# Antibody replacements against a DUF6894 domain-containing protein

Target, a DUF6894 domain-containing protein from Hyphomicrobiales (possibly one domain of it): MTHYFIDTFDGMLDVRDGIGAEFASYDRACAEARRAVRDMIRDYTDDGGSRPISVSVRNRDGKTVYALRLDLSESFDRDD

Starting Fv, with heavy (HC) and light (LC) chains each numbered sequentially: VH: QVQLVQSGAEVKKPGASVKVSCKASGYYFKYLKIHWVRQAPGQGLEWMGTISVLLDRTNYAQKFQGRVSMTRDTSTSTVYMELSSLRYEDTAVYYCARPAVVGPNPNFGSLQNAIGYWGQGTLVTVSS VL: QSVLTQPASVSGSPGQSITISCTGTSSDIGNSDDVSWYQQHPGKAPKLMIYEVSKRPSGVSSRFSGSKSGNTASLTISGLQAEDEADYYCFSIDKNFQLVFGGGTKLTVL

Folding the sequences together gives this model.
Amino acid sequence: MTHYFIDTFDGMLDVRDGIGAEFASYDRACAEARRAVRDMIRDYTDDGGSRPISVSVRNRDGKTVYALRLDLSESFDRDD
Amino acid sequence: QVQLVQSGAEVKKPGASVKVSCKASGYYFKYLKIHWVRQAPGQGLEWMGTISVLLDRTNYAQKFQGRVSMTRDTSTSTVYMELSSLRYEDTAVYYCARPAVVGPNPNFGSLQNAIGYWGQGTLVTVSS
Amino acid sequence: QSVLTQPASVSGSPGQSITISCTGTSSDIGNSDDVSWYQQHPGKAPKLMIYEVSKRPSGVSSRFSGSKSGNTASLTISGLQAEDEADYYCFSIDKNFQLVFGGGTKLTVL
Repeated sequence: MTHYFIDTFDGMLDVRDGIGAEFASYDRACAEARRAVRDMIRDYTDDGGSRPISVSVRNRDGKTVYALRLDLSESFDRDD
Repeated sequence: QVQLVQSGAEVKKPGASVKVSCKASGYYFKYLKIHWVRQAPGQGLEWMGTISVLLDRTNYAQKFQGRVSMTRDTSTSTVYMELSSLRYEDTAVYYCARPAVVGPNPNFGSLQNAIGYWGQGTLVTVSS
Repeated sequence: QSVLTQPASVSGSPGQSITISCTGTSSDIGNSDDVSWYQQHPGKAPKLMIYEVSKRPSGVSSRFSGSKSGNTASLTISGLQAEDEADYYCFSIDKNFQLVFGGGTKLTVL
């Protein structure tokens, strides 16, 4: 078991995890962080703009060892 | 501003279990780490454990390991704390609590490790 | 469970300054940047007064200040007022990610 910290940003709220959790492996921590991003997308409400969504995994030394960023971009060609 | 609304008082017998609910309002429920803290009559604050809503992961105080369970229901924005094998010493007010937010307002900024918002408390009385 | 050591009670007169100590070890106070302090009036939930050793949240009076030296954190209240009469708890996270409160200090304003 290895201790990792999962930080998130959804364009509005920055969450720096100061407690962390025990994970069976680095790969499991990354997989759970990736799942968290999918859950964040599910609740995403587009109020007329792009918002980055990101997650990162930090180790005990404070080093970021995994990061995932999603950027939503829309393109309009209005049909007036 | 921030609201954590807990279920009502309970009276239980020794050996029973109790499950306290804590409903959170606000856009950022899924990002919260919810703490459970109890306070026996005339005594200090005692941390019981923490649940990460986003990860559905728990960190329990060693004293309560094996007797406490914390769960969440994202569809109702609610977390639960269940304490089993109740003893007279478990008579206390049970609080759910969440991290403080530091920034321009409570909806923008950074969540801290420090506890910023507390539920109203739930009295659990263990008696014969 | 480990408990951070606080004096059971302290007292002061209106207008004076008082300091409440919170002593632990290197694993919960000495090496921690996450020491916080809570004020609790009777019958109410605690209120955050200080976070990250010395920072005040918005809406907390500048009469409240925090510091740390070695394994001891301190809460100082200057210009004591009757409303400051309450219980005060320190709080930290240890190296095993257990959250630890102090035993509490009753402040009396005479």

All structures and outcomes here are computed predictions, with nothing measured in a lab.

## 1. HC Y27F + LC F97N

Q: Is HC Y27F + LC F97N predicted to bind more strongly than the starting design, our first reference?

A: No, predicted binding weakens sharply, and the mutant cannot be placed reliably. Phenylalanine lacks the hydroxyl with which HC Tyr27, in CDR-H1, bonds to target Asp10. Asparagine removes a CDR-L3 ring that rests on target His3, Phe5, Ile19 and Arg60. Either loss could matter.

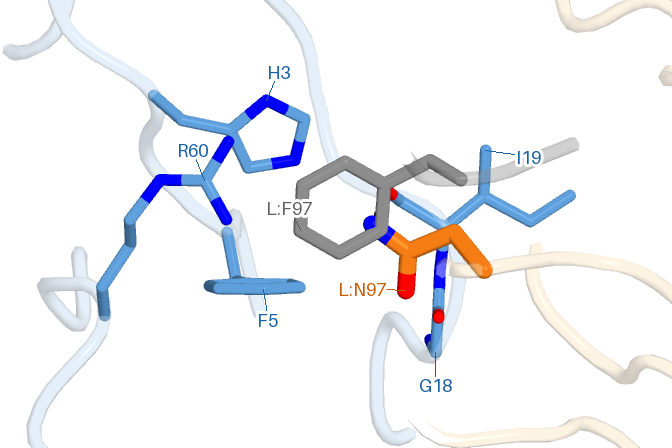
LC F97N near target His3, Phe5, Ile19 and Arg60, with the old side chain gray, the new one orange and target residues blue. In every panel, a dashed line is a polar contact in that particular model; a bond that most other predictions lack is treated as absent in the text.

## 2. HC L54Y + F108L

Q: Relative to the reference, would HC L54Y + F108L be expected to raise or lower binding?

A: Lower it greatly, with no dependable pose. HC Leu54, in CDR-H2, sits against Ala36 on a target helix, where tyrosine may be too bulky. HC Phe108, in CDR-H3, contacts target Met12. The two effects cannot be separated.

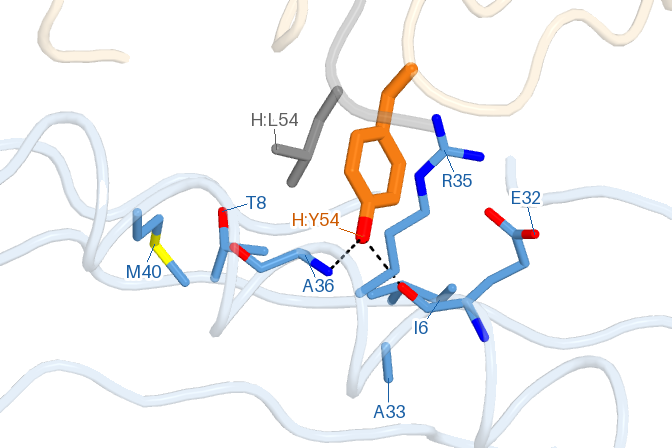
HC L54Y near target Glu32, Ala36 and Met40.

## 3. HC T50S + L55A

Q: Would the HC T50S + L55A mutant be predicted to bind more weakly or more strongly?

A: Much more weakly, most likely, and its placement is uncertain. Both replacements shorten CDR-H2 side chains. HC Thr50 only grazes target Ile19, whereas HC Leu55 meets target Ile6, so lost hydrophobic contact at 55 is a plausible cause.

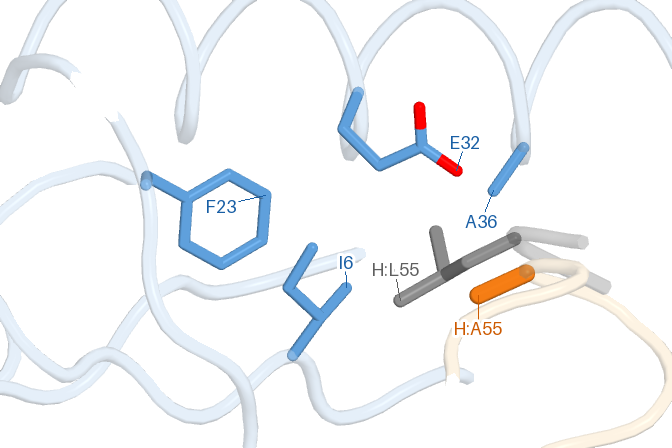
HC L55A near target Ile6, Phe23 and Ala36.

## 4. HC F108T

Q: Is HC F108T predicted to favour or disfavour binding?

A: It favours binding in the model, and this mutant becomes the reference. Threonine touches target Met12 just as phenylalanine does, so the contacts leave the gain unexplained. A small, polar, branched residue may suit the loop better.

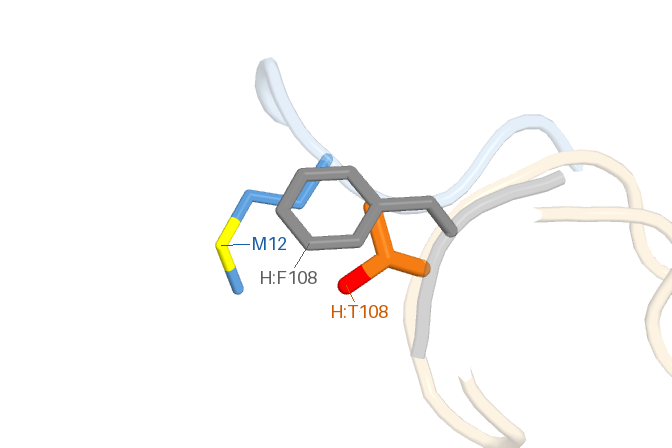
HC F108T beside target Met12.

## 5. HC K30W + LC F97E

Q: Does HC K30W + LC F97E bring about stronger predicted binding?

A: No, predicted binding falls steeply, and no convincing complex emerges. HC Lys30, in CDR-H1, forms a salt bridge with target Asp43, bonds to the Asp39 backbone and lies against Met40. Tryptophan cannot supply that charge, while glutamate at LC 97 puts an acid near the greasy target Phe5 and Ile19.

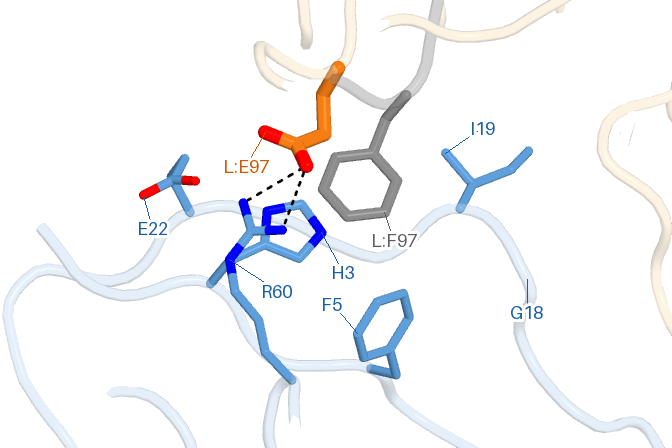
LC F97E near target His3, Phe5, Ile19, Glu22 and Arg60.

## 6. HC R57T + L111Y

Q: Should HC R57T + L111Y raise or lower predicted binding?

A: Lower it, by a wide margin. In CDR-H2, threonine at 57 touches target Ala21 and Phe23 but loses arginine's salt bridge to Glu32 and its bond to the Glu22 backbone. In CDR-H3, tyrosine at 111 still contacts target Leu13 and Val15, but the backbone bond to Asp14 goes. HC Gly109 and Asn113 also lose bonds to the target backbone, suggesting a displaced loop.

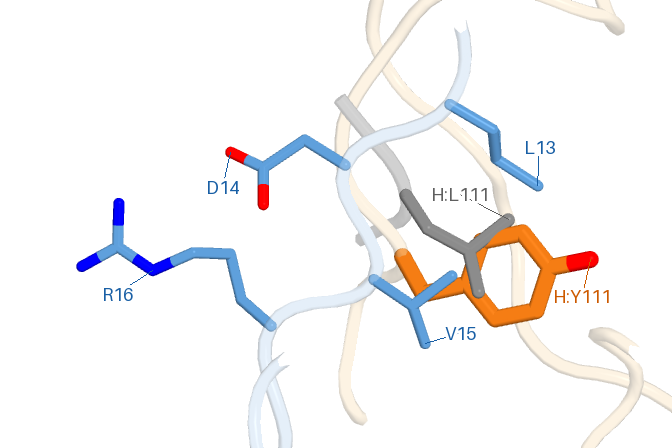
HC L111Y near target Leu13, Asp14, Val15 and Arg16.

## 7. HC S110G

Q: Would the HC S110G mutant be expected to bind more weakly or more strongly?

A: More weakly, most likely. Serine and glycine both merely brush target Asp14, but neighbouring HC Leu111 loses contact with target Leu13. Glycine's flexibility may loosen this stretch of CDR-H3.

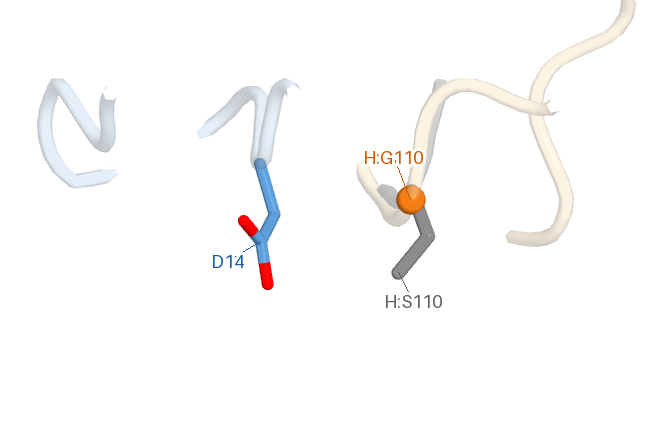
HC S110G beside target Asp14.

## 8. HC Y27K + L111F

Q: Does the model suggest that HC Y27K + L111F favours or disfavours binding?

A: It strongly disfavours predicted binding. Lysine at 27 gives up tyrosine's hydrogen bond to target Asp10 and hardly reaches Met12. Phenylalanine at 111 shifts from target Leu13 and Val15 to Val15 and Arg16, losing the backbone bond to Asp14. As with tyrosine, a ring here seems to disturb backbone pairing.

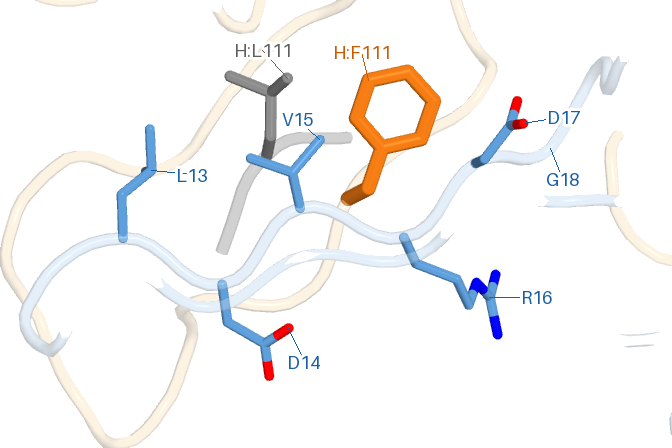
HC L111F along target Leu13 to Gly18.

## 9. HC T108L + LC F97T

Q: Is stronger binding predicted for HC T108L + LC F97T?

A: No, far weaker binding is predicted. Leucine at HC 108 keeps the contact with target Met12, though HC Tyr27 loses its own. Threonine at LC 97 retains target His3 and Ile19 but no longer reaches Phe5 or Arg60. Either replacement could be responsible.

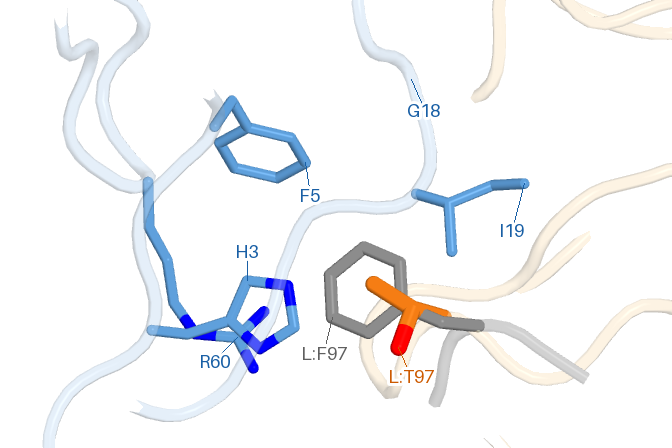
LC F97T near target His3, Phe5, Ile19 and Arg60.

## 10. HC Y27I + LC I93A

Q: Would HC Y27I + LC I93A be expected to raise or lower binding?

A: Lower it substantially, leaving no trustworthy pose. Isoleucine cannot make the hydrogen bond from HC Tyr27 to target Asp10. LC Ile93, in CDR-L3, only skims target Gly18 and Ile19, though alanine might give nearby loops less support.

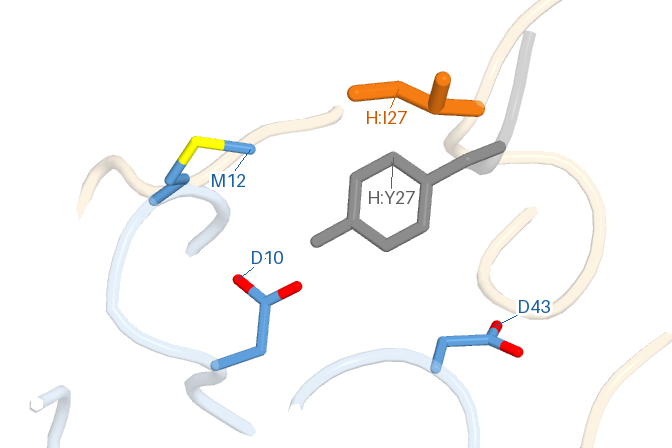
HC Y27I, laid onto the reference pose, near target Asp10, Met12 and Asp43.

## 11. HC K30H + L55S

Q: Is the HC K30H + L55S mutant predicted to be a weaker or a stronger binder?

A: Much weaker, most likely, with no reliable binding position. Histidine is shorter than lysine and mostly uncharged, so probably a poor partner for target Asp43. Serine removes the hydrophobic side chain that meets target Ile6.

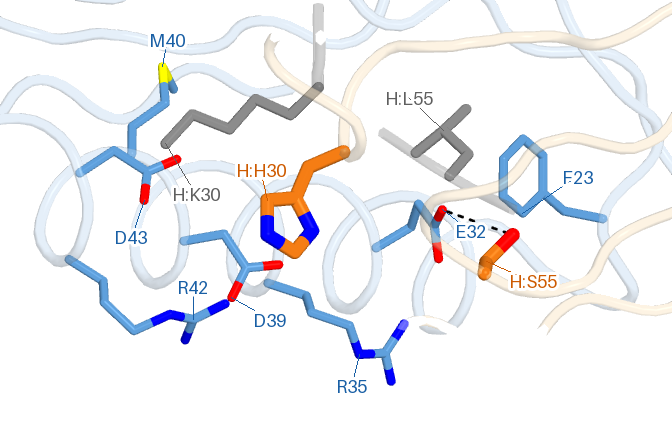
HC K30H + L55S near target Phe23, Glu32, Asp39, Met40 and Asp43.

## 12. LC K95R + F97S

Q: Is LC K95R + F97S expected to favour or disfavour binding?

A: Neither; predicted binding is about level, and the reference stays. Serine gives up most of the ring's packing but still touches target Ile19, and hydrogen bonds to its backbone and to His3. LC 95 goes from faint contact with target Arg60 to a backbone hydrogen bond with it. These polar links may offset the lost ring.

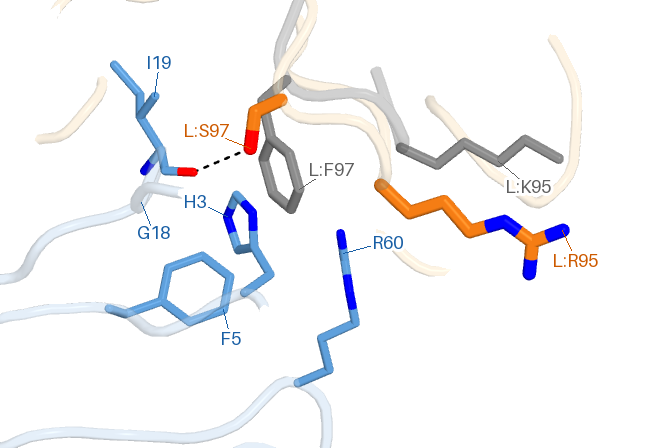
LC K95R + F97S near target His3, Ile19 and Arg60.

## 13. HC R57K + LC I93L

Q: Does HC R57K + LC I93L bring about stronger predicted binding?

A: Yes, predicted binding strengthens, making this the reference. Lysine keeps arginine's links to target Glu32, Phe23 and the Glu22 backbone, and adds contact with Ala21. LC Leu93 has no consistent target contact. Meanwhile, HC Lys30, Thr108 and Leu111 lose contacts with target Asp39, Met12 and Leu13, respectively, so the gain is not fully explained.

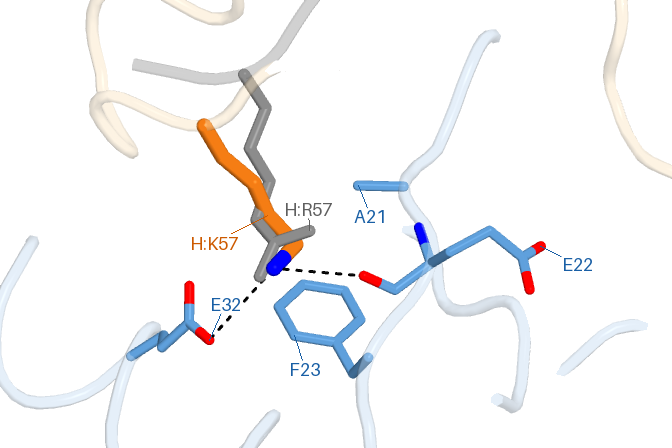
HC R57K near target Ala21, Glu22, Phe23 and Glu32.

## 14. HC Q112K + LC F97Y

Q: Relative to the reference, should HC Q112K + LC F97Y raise or lower predicted binding?

A: Raise it, most likely, and both replacements are kept. LC Phe97 by now rests on target His3 and Arg60. Tyrosine keeps His3, adds Glu22 and hydrogen bonds to Arg60, so its hydroxyl plausibly suits this polar patch. HC 112, in CDR-H3, only grazes target Ile19 before and after, though it may still contribute. HC Tyr31 gains contact with target Thr8, while HC Leu55 leaves Ile6.

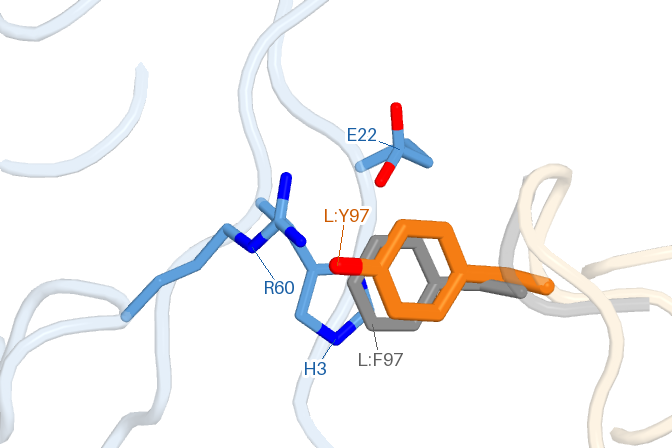
LC F97Y near target His3, Glu22 and Arg60.

## 15. HC L54H + L111F

Q: Would the HC L54H + L111F mutant be predicted to bind more weakly or more strongly?

A: Far more weakly, most likely, and its pose is unresolved. Histidine brings a polar ring to the nonpolar contact with target Ala36. HC Leu111 now nestles against target Val15 and Ile19, pairing its backbone with Arg16 and Gly18, an arrangement that phenylalanine may crowd.

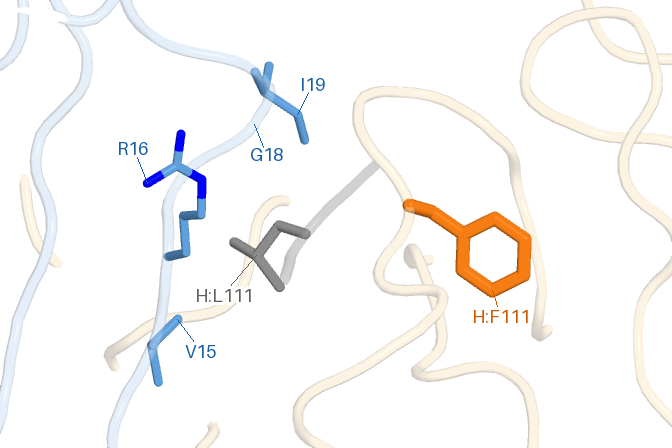
HC L111F, laid onto the reference pose, near target Val15, Arg16, Gly18 and Ile19.

## 16. HC G109I + S110E

Q: Is HC G109I + S110E predicted to favour or disfavour binding?

A: It favours predicted binding and becomes the reference. Isoleucine preserves glycine's backbone bonds to target Asp14 and Arg16 while adding hydrophobic contact with Leu13 and Val15. Glutamate turns serine's slight touch on target Arg16 into packing and a salt bridge. Together these seem to outweigh lost contacts from HC Tyr31 to target Thr8 and from HC Asn107 to target Met12 and Leu13.

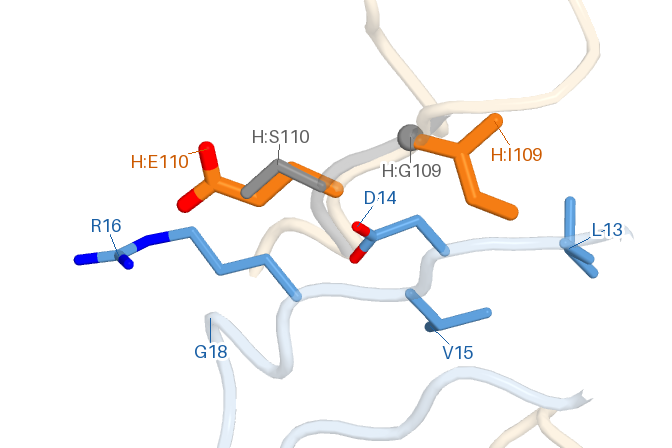
HC G109I + S110E near target Leu13, Asp14, Val15 and Arg16.

## The best design and what the target wants

The best design carries HC R57K + F108T + G109I + S110E + Q112K and LC I93L + F97Y. It is confidently modelled and predicted to bind far better than the start.

Final sequence: VH: QVQLVQSGAEVKKPGASVKVSCKASGYYFKYLKIHWVRQAPGQGLEWMGTISVLLDKTNYAQKFQGRVSMTRDTSTSTVYMELSSLRYEDTAVYYCARPAVVGPNPNTIELKNAIGYWGQGTLVTVSS VL: QSVLTQPASVSGSPGQSITISCTGTSSDIGNSDDVSWYQQHPGKAPKLMIYEVSKRPSGVSSRFSGSKSGNTASLTISGLQAEDEADYYCFSLDKNYQLVFGGGTKLTVL

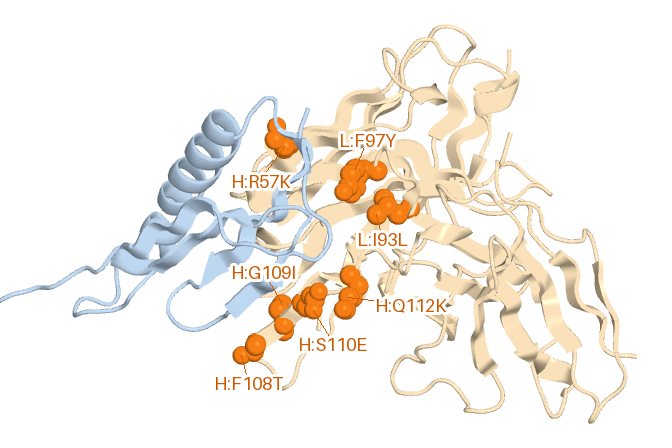
The final complex, with the target pale blue, the binder pale orange and side chains that differ from the start as orange spheres.

The predictions favour a CDR-H3 whose backbone, at HC 107, 109 and 111, pairs with target Asp14, Arg16 and Gly18. Aliphatic side chains at HC 109 and 111 cover target Leu13 and Val15, an acid at HC 110 meets Arg16, and threonine does better than phenylalanine at HC 108.

Around that loop, they favour positive charges at HC 30, 33 and 57, facing target Asp43, Asp17 and Glu32. HC Tyr27 and Tyr31 lie on target Leu13, with Tyr31 also bonding to Asp10, and HC Leu54 and Leu55 meet target Ala36 and Phe23. Near target His3 and Arg60, LC 97 suits tyrosine, although serine is tolerated alongside LC Arg95.

The predictions argue against glycine at HC 110, rings at HC 54 or 111, shortening HC Leu55, replacing HC Tyr27, and losing the charge at HC 30 or 57. Only the glycine was tried alone, so the other cautions are less certain.